Engineering a Nanobody Against an ArsR Family Regulator

The target was an ArsR family transcriptional regulator from Candidatus Lokiarchaeota, possibly a single domain of it. The site lay mostly on helices, with contributions from a strand and a loop. All structures and changes in binding reported here were predicted, not measured.

Target sequence: MAKLKKWNSIPVENEIISILVKNRGEMLTSDLLRQLSNKYQDFTRTDLDQALFKLEVRSFIFVVSIKKDVSKVEINPRGNFSHQIMAEIRKFTH

Starting nanobody: QVQLQESGGGLVQAGGSLRLSCAASGNVSSITYIGWYRQAPGKEREFVAAILNDGEIIYADSVKGRFTISRDNAKNTVYLQMNSLKPEDTAVYYCASNLGEYWGQGTQVTVSS

Computed backbone of the complex, before any changes:
Amino acid sequence: MAKLKKWNSIPVENEIISILVKNRGEMLTSDLLRQLSNKYQDFTRTDLDQALFKLEVRSFIFVVSIKKDVSKVEINPRGNFSHQIMAEIRKFTH
Amino acid sequence: QVQLQESGGGLVQAGGSLRLSCAASGNVSSITYIGWYRQAPGKEREFVAAILNDGEIIYADSVKGRFTISRDNAKNTVYLQMNSLKPEDTAVYYCASNLGEYWGQGTQVTVSS
Repeated sequence: MAKLKKWNSIPVENEIISILVKNRGEMLTSDLLRQLSNKYQDFTRTDLDQALFKLEVRSFIFVVSIKKDVSKVEINPRGNFSHQIMAEIRKFTH
Repeated sequence: QVQLQESGGGLVQAGGSLRLSCAASGNVSSITYIGWYRQAPGKEREFVAAILNDGEIIYADSVKGRFTISRDNAKNTVYLQMNSLKPEDTAVYYCASNLGEYWGQGTQVTVSS
């Protein structure tokens, strides 16, 4: 695997949406953190929580607590996504 | 584990101001952001404002221009200055962190017309 990239040079919110789409619209925060930490240098739980918060307040995702420190992140199929992202979302919401 | 405690609520006439405080204690280094939410009777809880660890500030559209969030890191306290209050701002105001893992007990704000 190539060396990790610095996460602060990328649009992390878009990366999270891409990951969710590839995983049928949902993922645990523990799995998201692991995947992003493996891919990007210096990516932390704080970085994840802040990015998920931004997506949630803009209604792109739902965050539902599963247990202490672990939540399920779900794509909101009614979010104002691009046409390409909406097409991908429809593949697993019907 | 983290404890959050709100204060500063009360009764105020429309057009008035209040300042809420959210004091954090316990393992404060584990806090990933502080946000304010409110819930009026019979309504769903709604987002009001947040301040992220890097200092980025986000406001709900309904409070933009009227409310100001700020932070005093030495006191582990986040403030919500609420100006130009309206009766529709009446609610219990909560501070919360870590995607809803930690919540305060709430402080009542009542705005009379």

Residues are numbered sequentially along each chain, not by an antibody convention. In the starting complex, target Phe53 was surrounded by binder Tyr33 in CDR1, Phe47 in the framework, Ala50, Leu52 and Ile58 in CDR2, and Leu99 in CDR3. Among the polar contacts, binder Thr32 hydrogen-bonded to target Asp49, and binder Glu56 formed a salt bridge with target Lys54. This design served as the first running best.

1. All told, the mutant combining Val28→Ile and Thr32→Asn in CDR1 with Glu101→Ser in CDR3 was predicted to bind far more weakly. Binder Val28 had made no stable contact, Thr32 had rested against target Thr46 and Asp49, and Glu101 had sat near the similarly charged target Asp69. The mutant could not be placed reliably on the target, and no single change could be blamed.

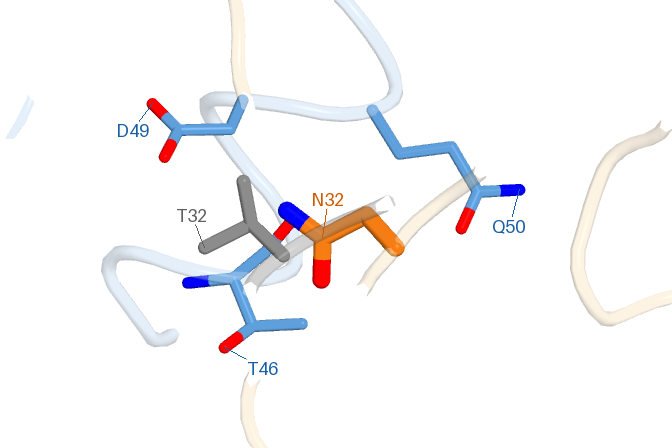
Thr32→Asn beside target Thr46, Asp49 and Gln50, with the old side chain gray, the new one orange and target residues blue. The close-ups each come from a single predicted structure, whose polar contacts are dashed; the description keeps to bonds found in a majority of the models.

2. The Leu52→Phe substitution in CDR2 sharply reduced predicted affinity. Leucine had packed against target Gln50 and Phe53, whereas phenylalanine gave no dependable complex. The larger, stiffer ring may have been hard to accommodate with the rest of the binder unchanged.

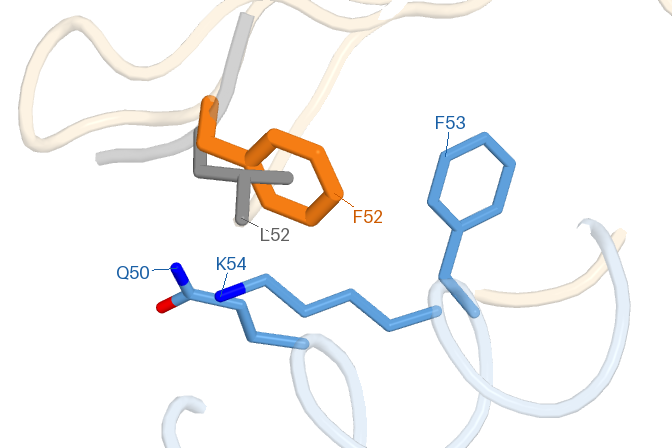
Leu52→Phe with target Gln50, Phe53 and Lys54.

3. With Thr32→Asn and Glu101→Thr on the binder, computed affinity fell far below that of the running best. No convincing binding mode emerged, although the acid near target Asp69 was gone. Asn32 recurred from the first mutant, suggesting that it could not reproduce threonine's fit against target Thr46 and Asp49, but its effect was not isolated.

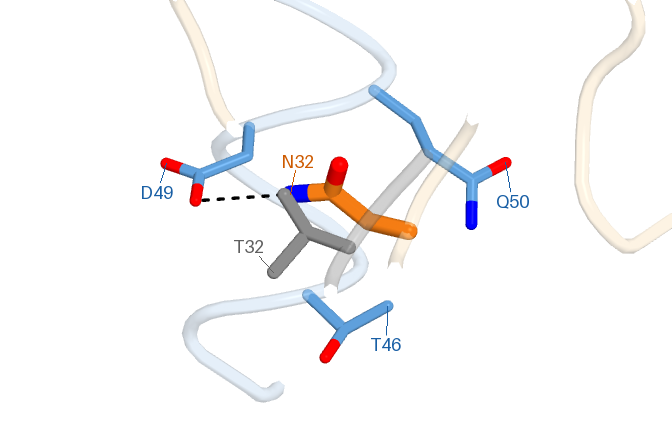
Thr32→Asn with target Thr46, Asp49 and Gln50.

4. The Leu52→Ile mutant lost much of its predicted affinity. Its position on the target was uncertain, leaving no clear counterpart to leucine's contacts with target Gln50 and Phe53. Isoleucine matches leucine in size but branches nearer the backbone, so shape probably mattered here as well as hydrophobicity.

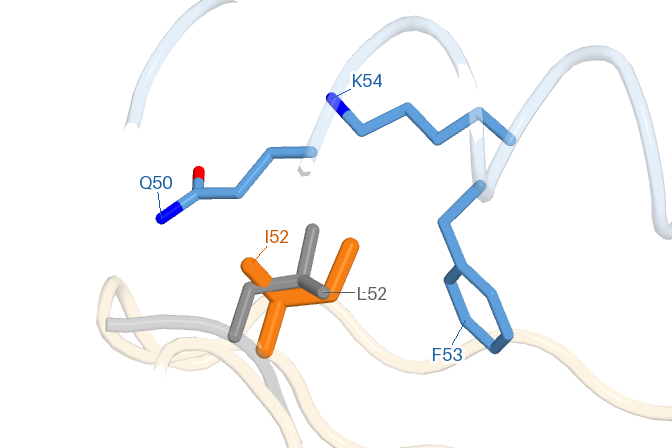
Leu52→Ile near target Gln50, Phe53 and Lys54.

5. The modeled complex suggested that Gly100→His in CDR3 left binding about the same. Glycine had made no lasting contact, whereas histidine lay against target Glu56 and hydrogen-bonded to it. Elsewhere, binder Ile58 reached target Val57, and binder Thr32 traded its hydrogen bond to target Asp49 for a backbone hydrogen bond to Gln50. Binder Asn53, however, lost its contacts with target Thr46 and Gln50. Gains and losses may have canceled, and the change was not kept.

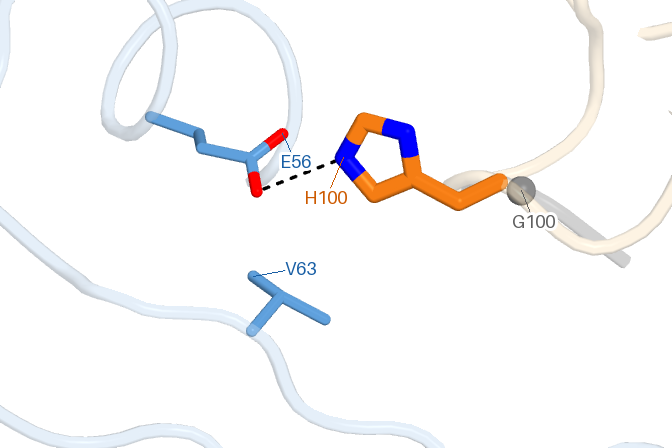
Gly100→His with target Glu56 and Val63.

6. Leu99→Arg in CDR3 was predicted to weaken binding. Leucine had nestled among target Asp49, Leu52, Phe53 and Val63, while the arginine mutant had no well-defined placement. This largely nonpolar patch probably offered too little compensation for burying a charge.

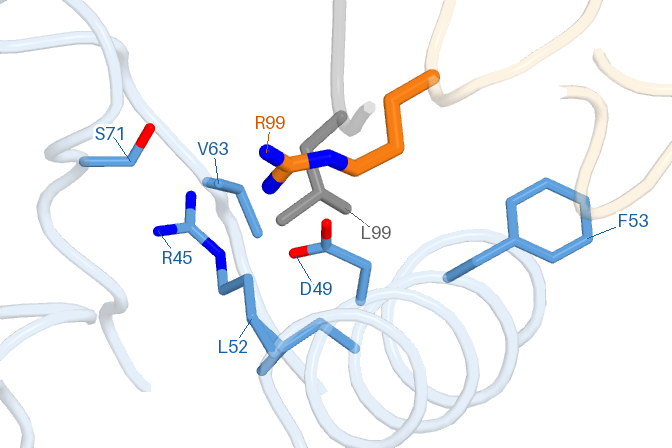
Leu99→Arg among target Arg45, Asp49, Leu52, Phe53 and Val63.

7. Overall, the Val28→Ser mutant was computed to bind more weakly. Neither side chain touched the target consistently, although binder Asn53 lost its packing against target Thr46. The contacts did not readily explain the result; an indirect effect on the shape of CDR1 was one possibility.

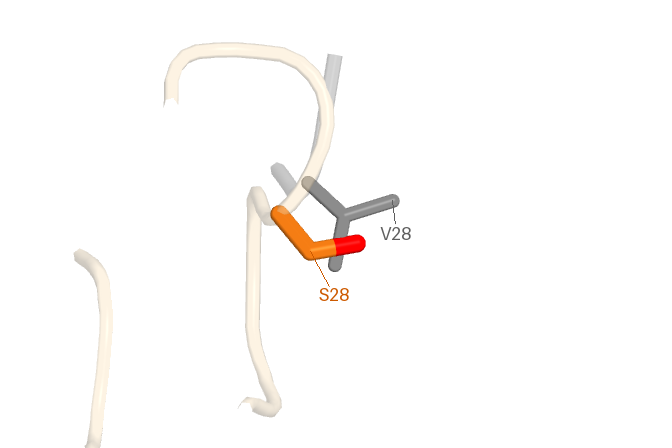
Val28→Ser, with no target residue near enough to be drawn.

8. Together, Thr32→Asn and the CDR3 change Asn98→Gly greatly reduced predicted affinity. Binder Asn98 had only grazed target Asp49, whereas Thr32 had both packed against it and hydrogen-bonded to it. No reliable complex remained. Suspicion again fell on Asn32, though the glycine might have contributed.

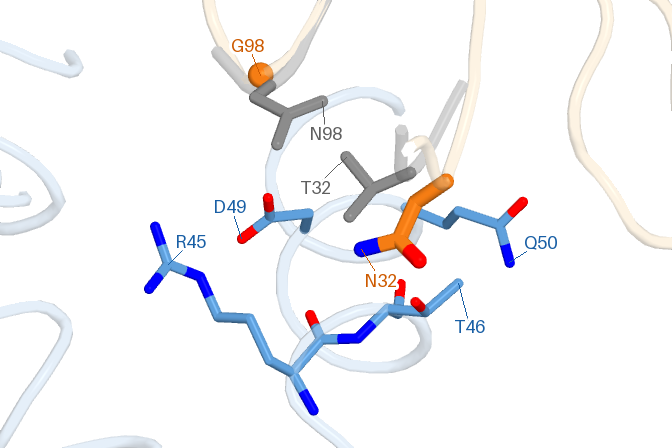
Thr32→Asn and Asn98→Gly, overlaid on the earlier design's pose, with target Arg45, Thr46, Asp49 and Gln50.

9. With Thr32→Asn, Tyr33→Lys and Leu52→Ile, modeled affinity dropped steeply relative to the running best. The original residues had collectively contacted target Thr46, Asp49, Gln50 and Phe53, but their replacements could not be located with confidence. Exchanging an aromatic ring for a charge beside target Phe53 was plausibly costly, although the isoleucine alone had already sufficed for a large loss.

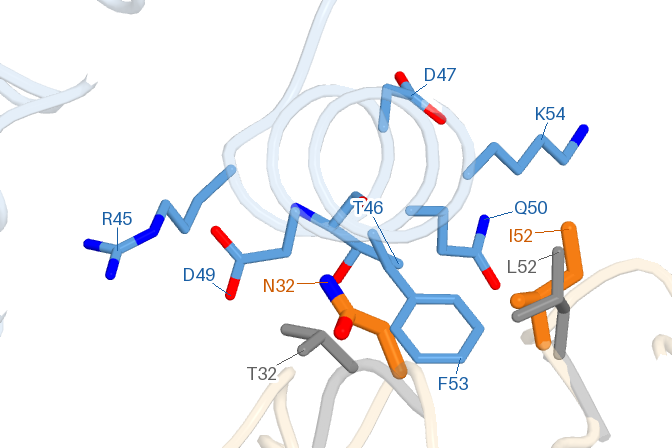
Thr32→Asn and Leu52→Ile, overlaid on the earlier design's pose, near target Thr46, Asp49, Gln50 and Phe53.

10. The mutant carrying Leu52→Trp, Asp54→Ala and Leu99→Glu lost a great deal of predicted affinity. Both binder leucines had packed against target Phe53, while binder Asp54 in CDR2 had merely brushed target Gln50. The new arrangement was unresolved. A bulky tryptophan, or a glutamate facing a nonpolar patch and target Asp49, could have been responsible. The starting design remained the running best.

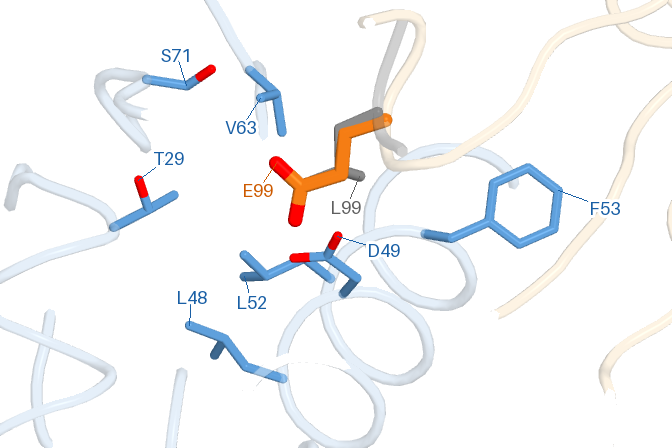
Leu99→Glu, overlaid on the earlier design's pose, among target Asp49, Leu52, Phe53 and Val63.

11. The modeled complex suggested that Leu52→Phe, Asn98→Gly and Gly100→His together tightened binding. Binder Phe52 kept leucine's contacts with target Gln50 and Phe53 and extended to Lys54. Binder His100 packed against and hydrogen-bonded to target Glu56, while Gly98, like the asparagine, scarcely met target Asp49. Binder Thr32 and Tyr33 gained packing against target Gln50, as did binder Tyr37 against target Phe53. Meanwhile, binder Thr32 released target Asp49, and binder Asn53 left target Thr46. Since the phenylalanine alone had been harmful and the histidine alone neutral, the benefit appeared to depend on context, perhaps on flexibility supplied by Gly98. All three changes were carried forward.

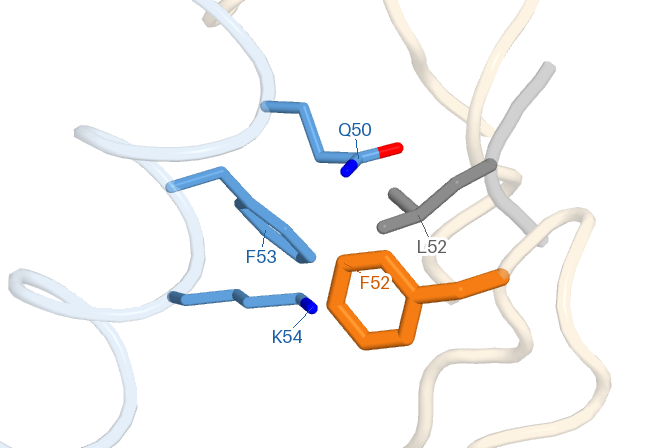
Leu52→Phe beside target Gln50, Phe53 and Lys54.

12. Gly35→Arg in CDR1, with Ala50→Gly and Phe52→Val in CDR2, was predicted to weaken binding severely. Arginine packed against target Phe53, which the glycine had hardly reached, but Gly50 largely gave up alanine's contact with that ring. Valine retained target Gln50 and Phe53 but fell short of Lys54. Binder Tyr33 also lost target Phe53, and binder Thr32 no longer packed against target Thr46 or Gln50. The added contact apparently could not offset this wider loosening.

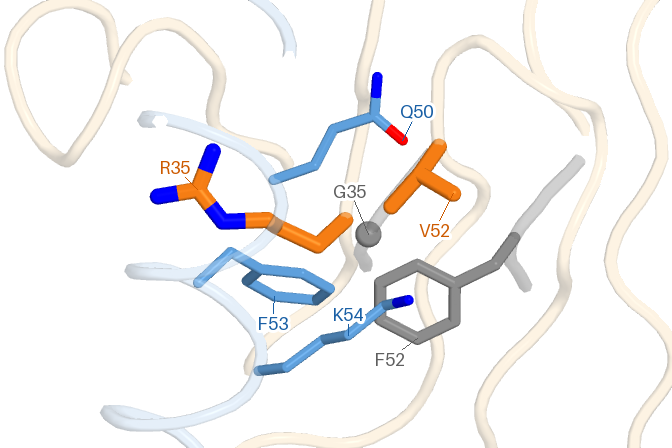
Phe52→Val and Gly35→Arg with target Gln50, Phe53 and Lys54.

13. All told, the Gly98→Tyr mutant was computed to bind far more weakly. Glycine had made only glancing contact with target Asp49, yet tyrosine left no trustworthy complex. There may have been too little room for a ring, or CDR3 may have needed a conformation that tyrosine disfavored.

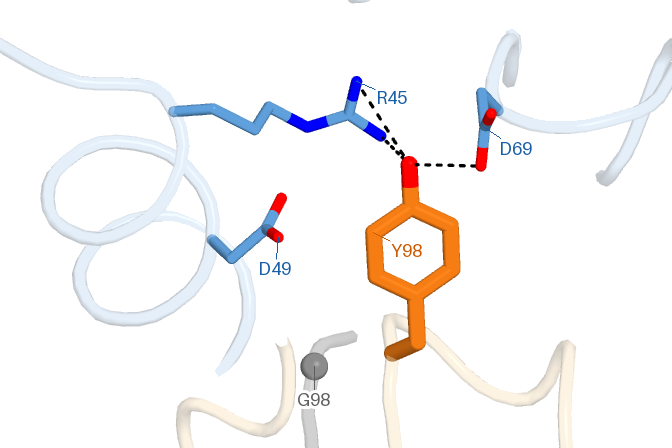
Gly98→Tyr near target Arg45, Asp49 and Asp69.

14. The Glu101→Arg substitution enhanced predicted affinity. Where glutamate had faced the negative charge of target Asp69, arginine packed against that residue and formed salt bridges with it and target Asp49. Binder Ser30 also gained a backbone hydrogen bond to target Thr46. Turning repulsion into attraction presumably outweighed the new proximity to positively charged target Arg45. This mutant became the running best.

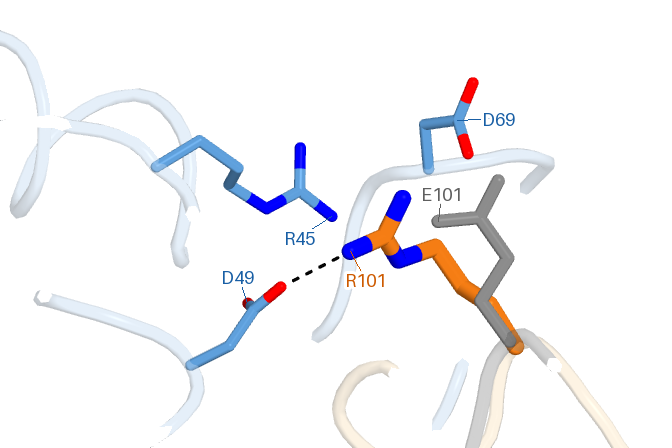
Glu101→Arg with target Arg45, Asp49 and Asp69.

15. With Ser30→Met in CDR1 and Arg101→Lys in CDR3, computed affinity roughly matched that of the running best. Methionine only skimmed target Thr46, without the backbone hydrogen bond. Lysine kept the salt bridge to target Asp69, losing the one to Asp49 but also avoiding Arg45. A positive charge near target Asp69 thus seemed to matter more than which residue supplied it. Neither change was retained.

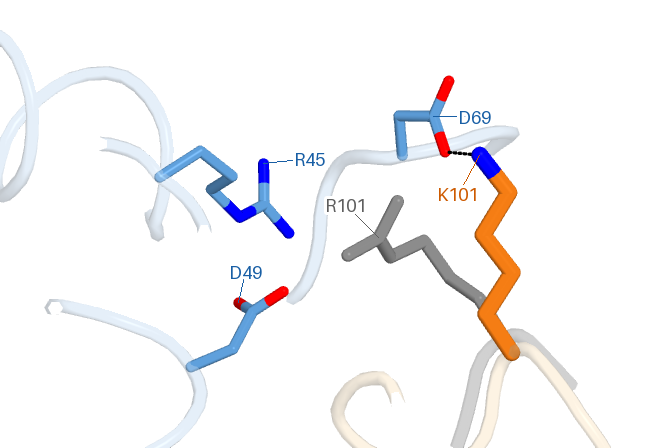
Arg101→Lys beside target Arg45, Asp49 and Asp69.

16. The mutant combining Thr32→Ser and Leu99→Ile gained predicted affinity. Threonine had packed against target Thr46 and Gln50 and hydrogen-bonded to the latter; serine stayed against Gln50 but bonded to the backbone of Thr46. Isoleucine occupied leucine's patch of target Asp49, Leu52, Phe53 and Val63. Binder Tyr33 lost its packing against target Gln50, and binder Glu56 lost a salt bridge to target Arg58. These contacts did not clearly explain the gain, and neither change could be credited alone. Both were kept.

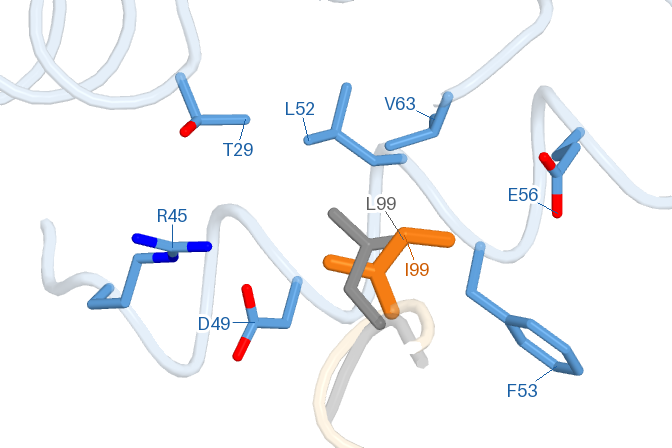
Leu99→Ile among target Asp49, Leu52, Phe53 and Val63.

This last mutant was the best overall, with predicted binding far stronger than at the start. It carried Thr32→Ser, Leu52→Phe, Asn98→Gly, Leu99→Ile, Gly100→His and Glu101→Arg, and its interface was modeled with confidence.

Final nanobody: QVQLQESGGGLVQAGGSLRLSCAASGNVSSISYIGWYRQAPGKEREFVAAIFNDGEIIYADSVKGRFTISRDNAKNTVYLQMNSLKPEDTAVYYCASGIHRYWGQGTQVTVSS

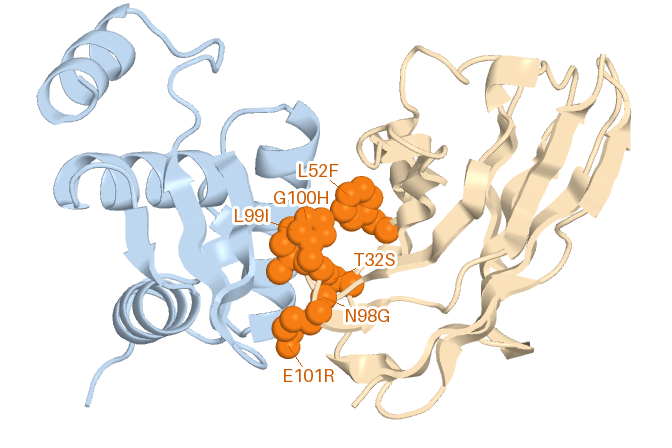
The whole final complex, with the target pale blue, the binder pale orange and side chains that differ from the start as orange spheres.

The predictions favored a binder that enclosed target Phe53 with aromatic and aliphatic side chains, here Tyr33, Phe47, Ala50, Phe52 and Ile99. Binder position 99 suited leucine or isoleucine. Position 52 was more particular: leucine served initially, and phenylalanine was favored only alongside Gly98 and His100. Around this core, the preferred binder had a small hydroxyl residue at 32 near target Thr46 and Gln50, an acid at 56 facing target Lys54, histidine at 100 against target Glu56, and a positive charge at 101 near target Asp69. That charge reversal was the only improvement traced to a single change.

The predictions argued against a charge at binder position 99, isoleucine at 52, tyrosine at 98 and serine at 28. Asparagine at 32 and smaller side chains around target Phe53 also looked unfavorable, though these were seen only in combination with other changes.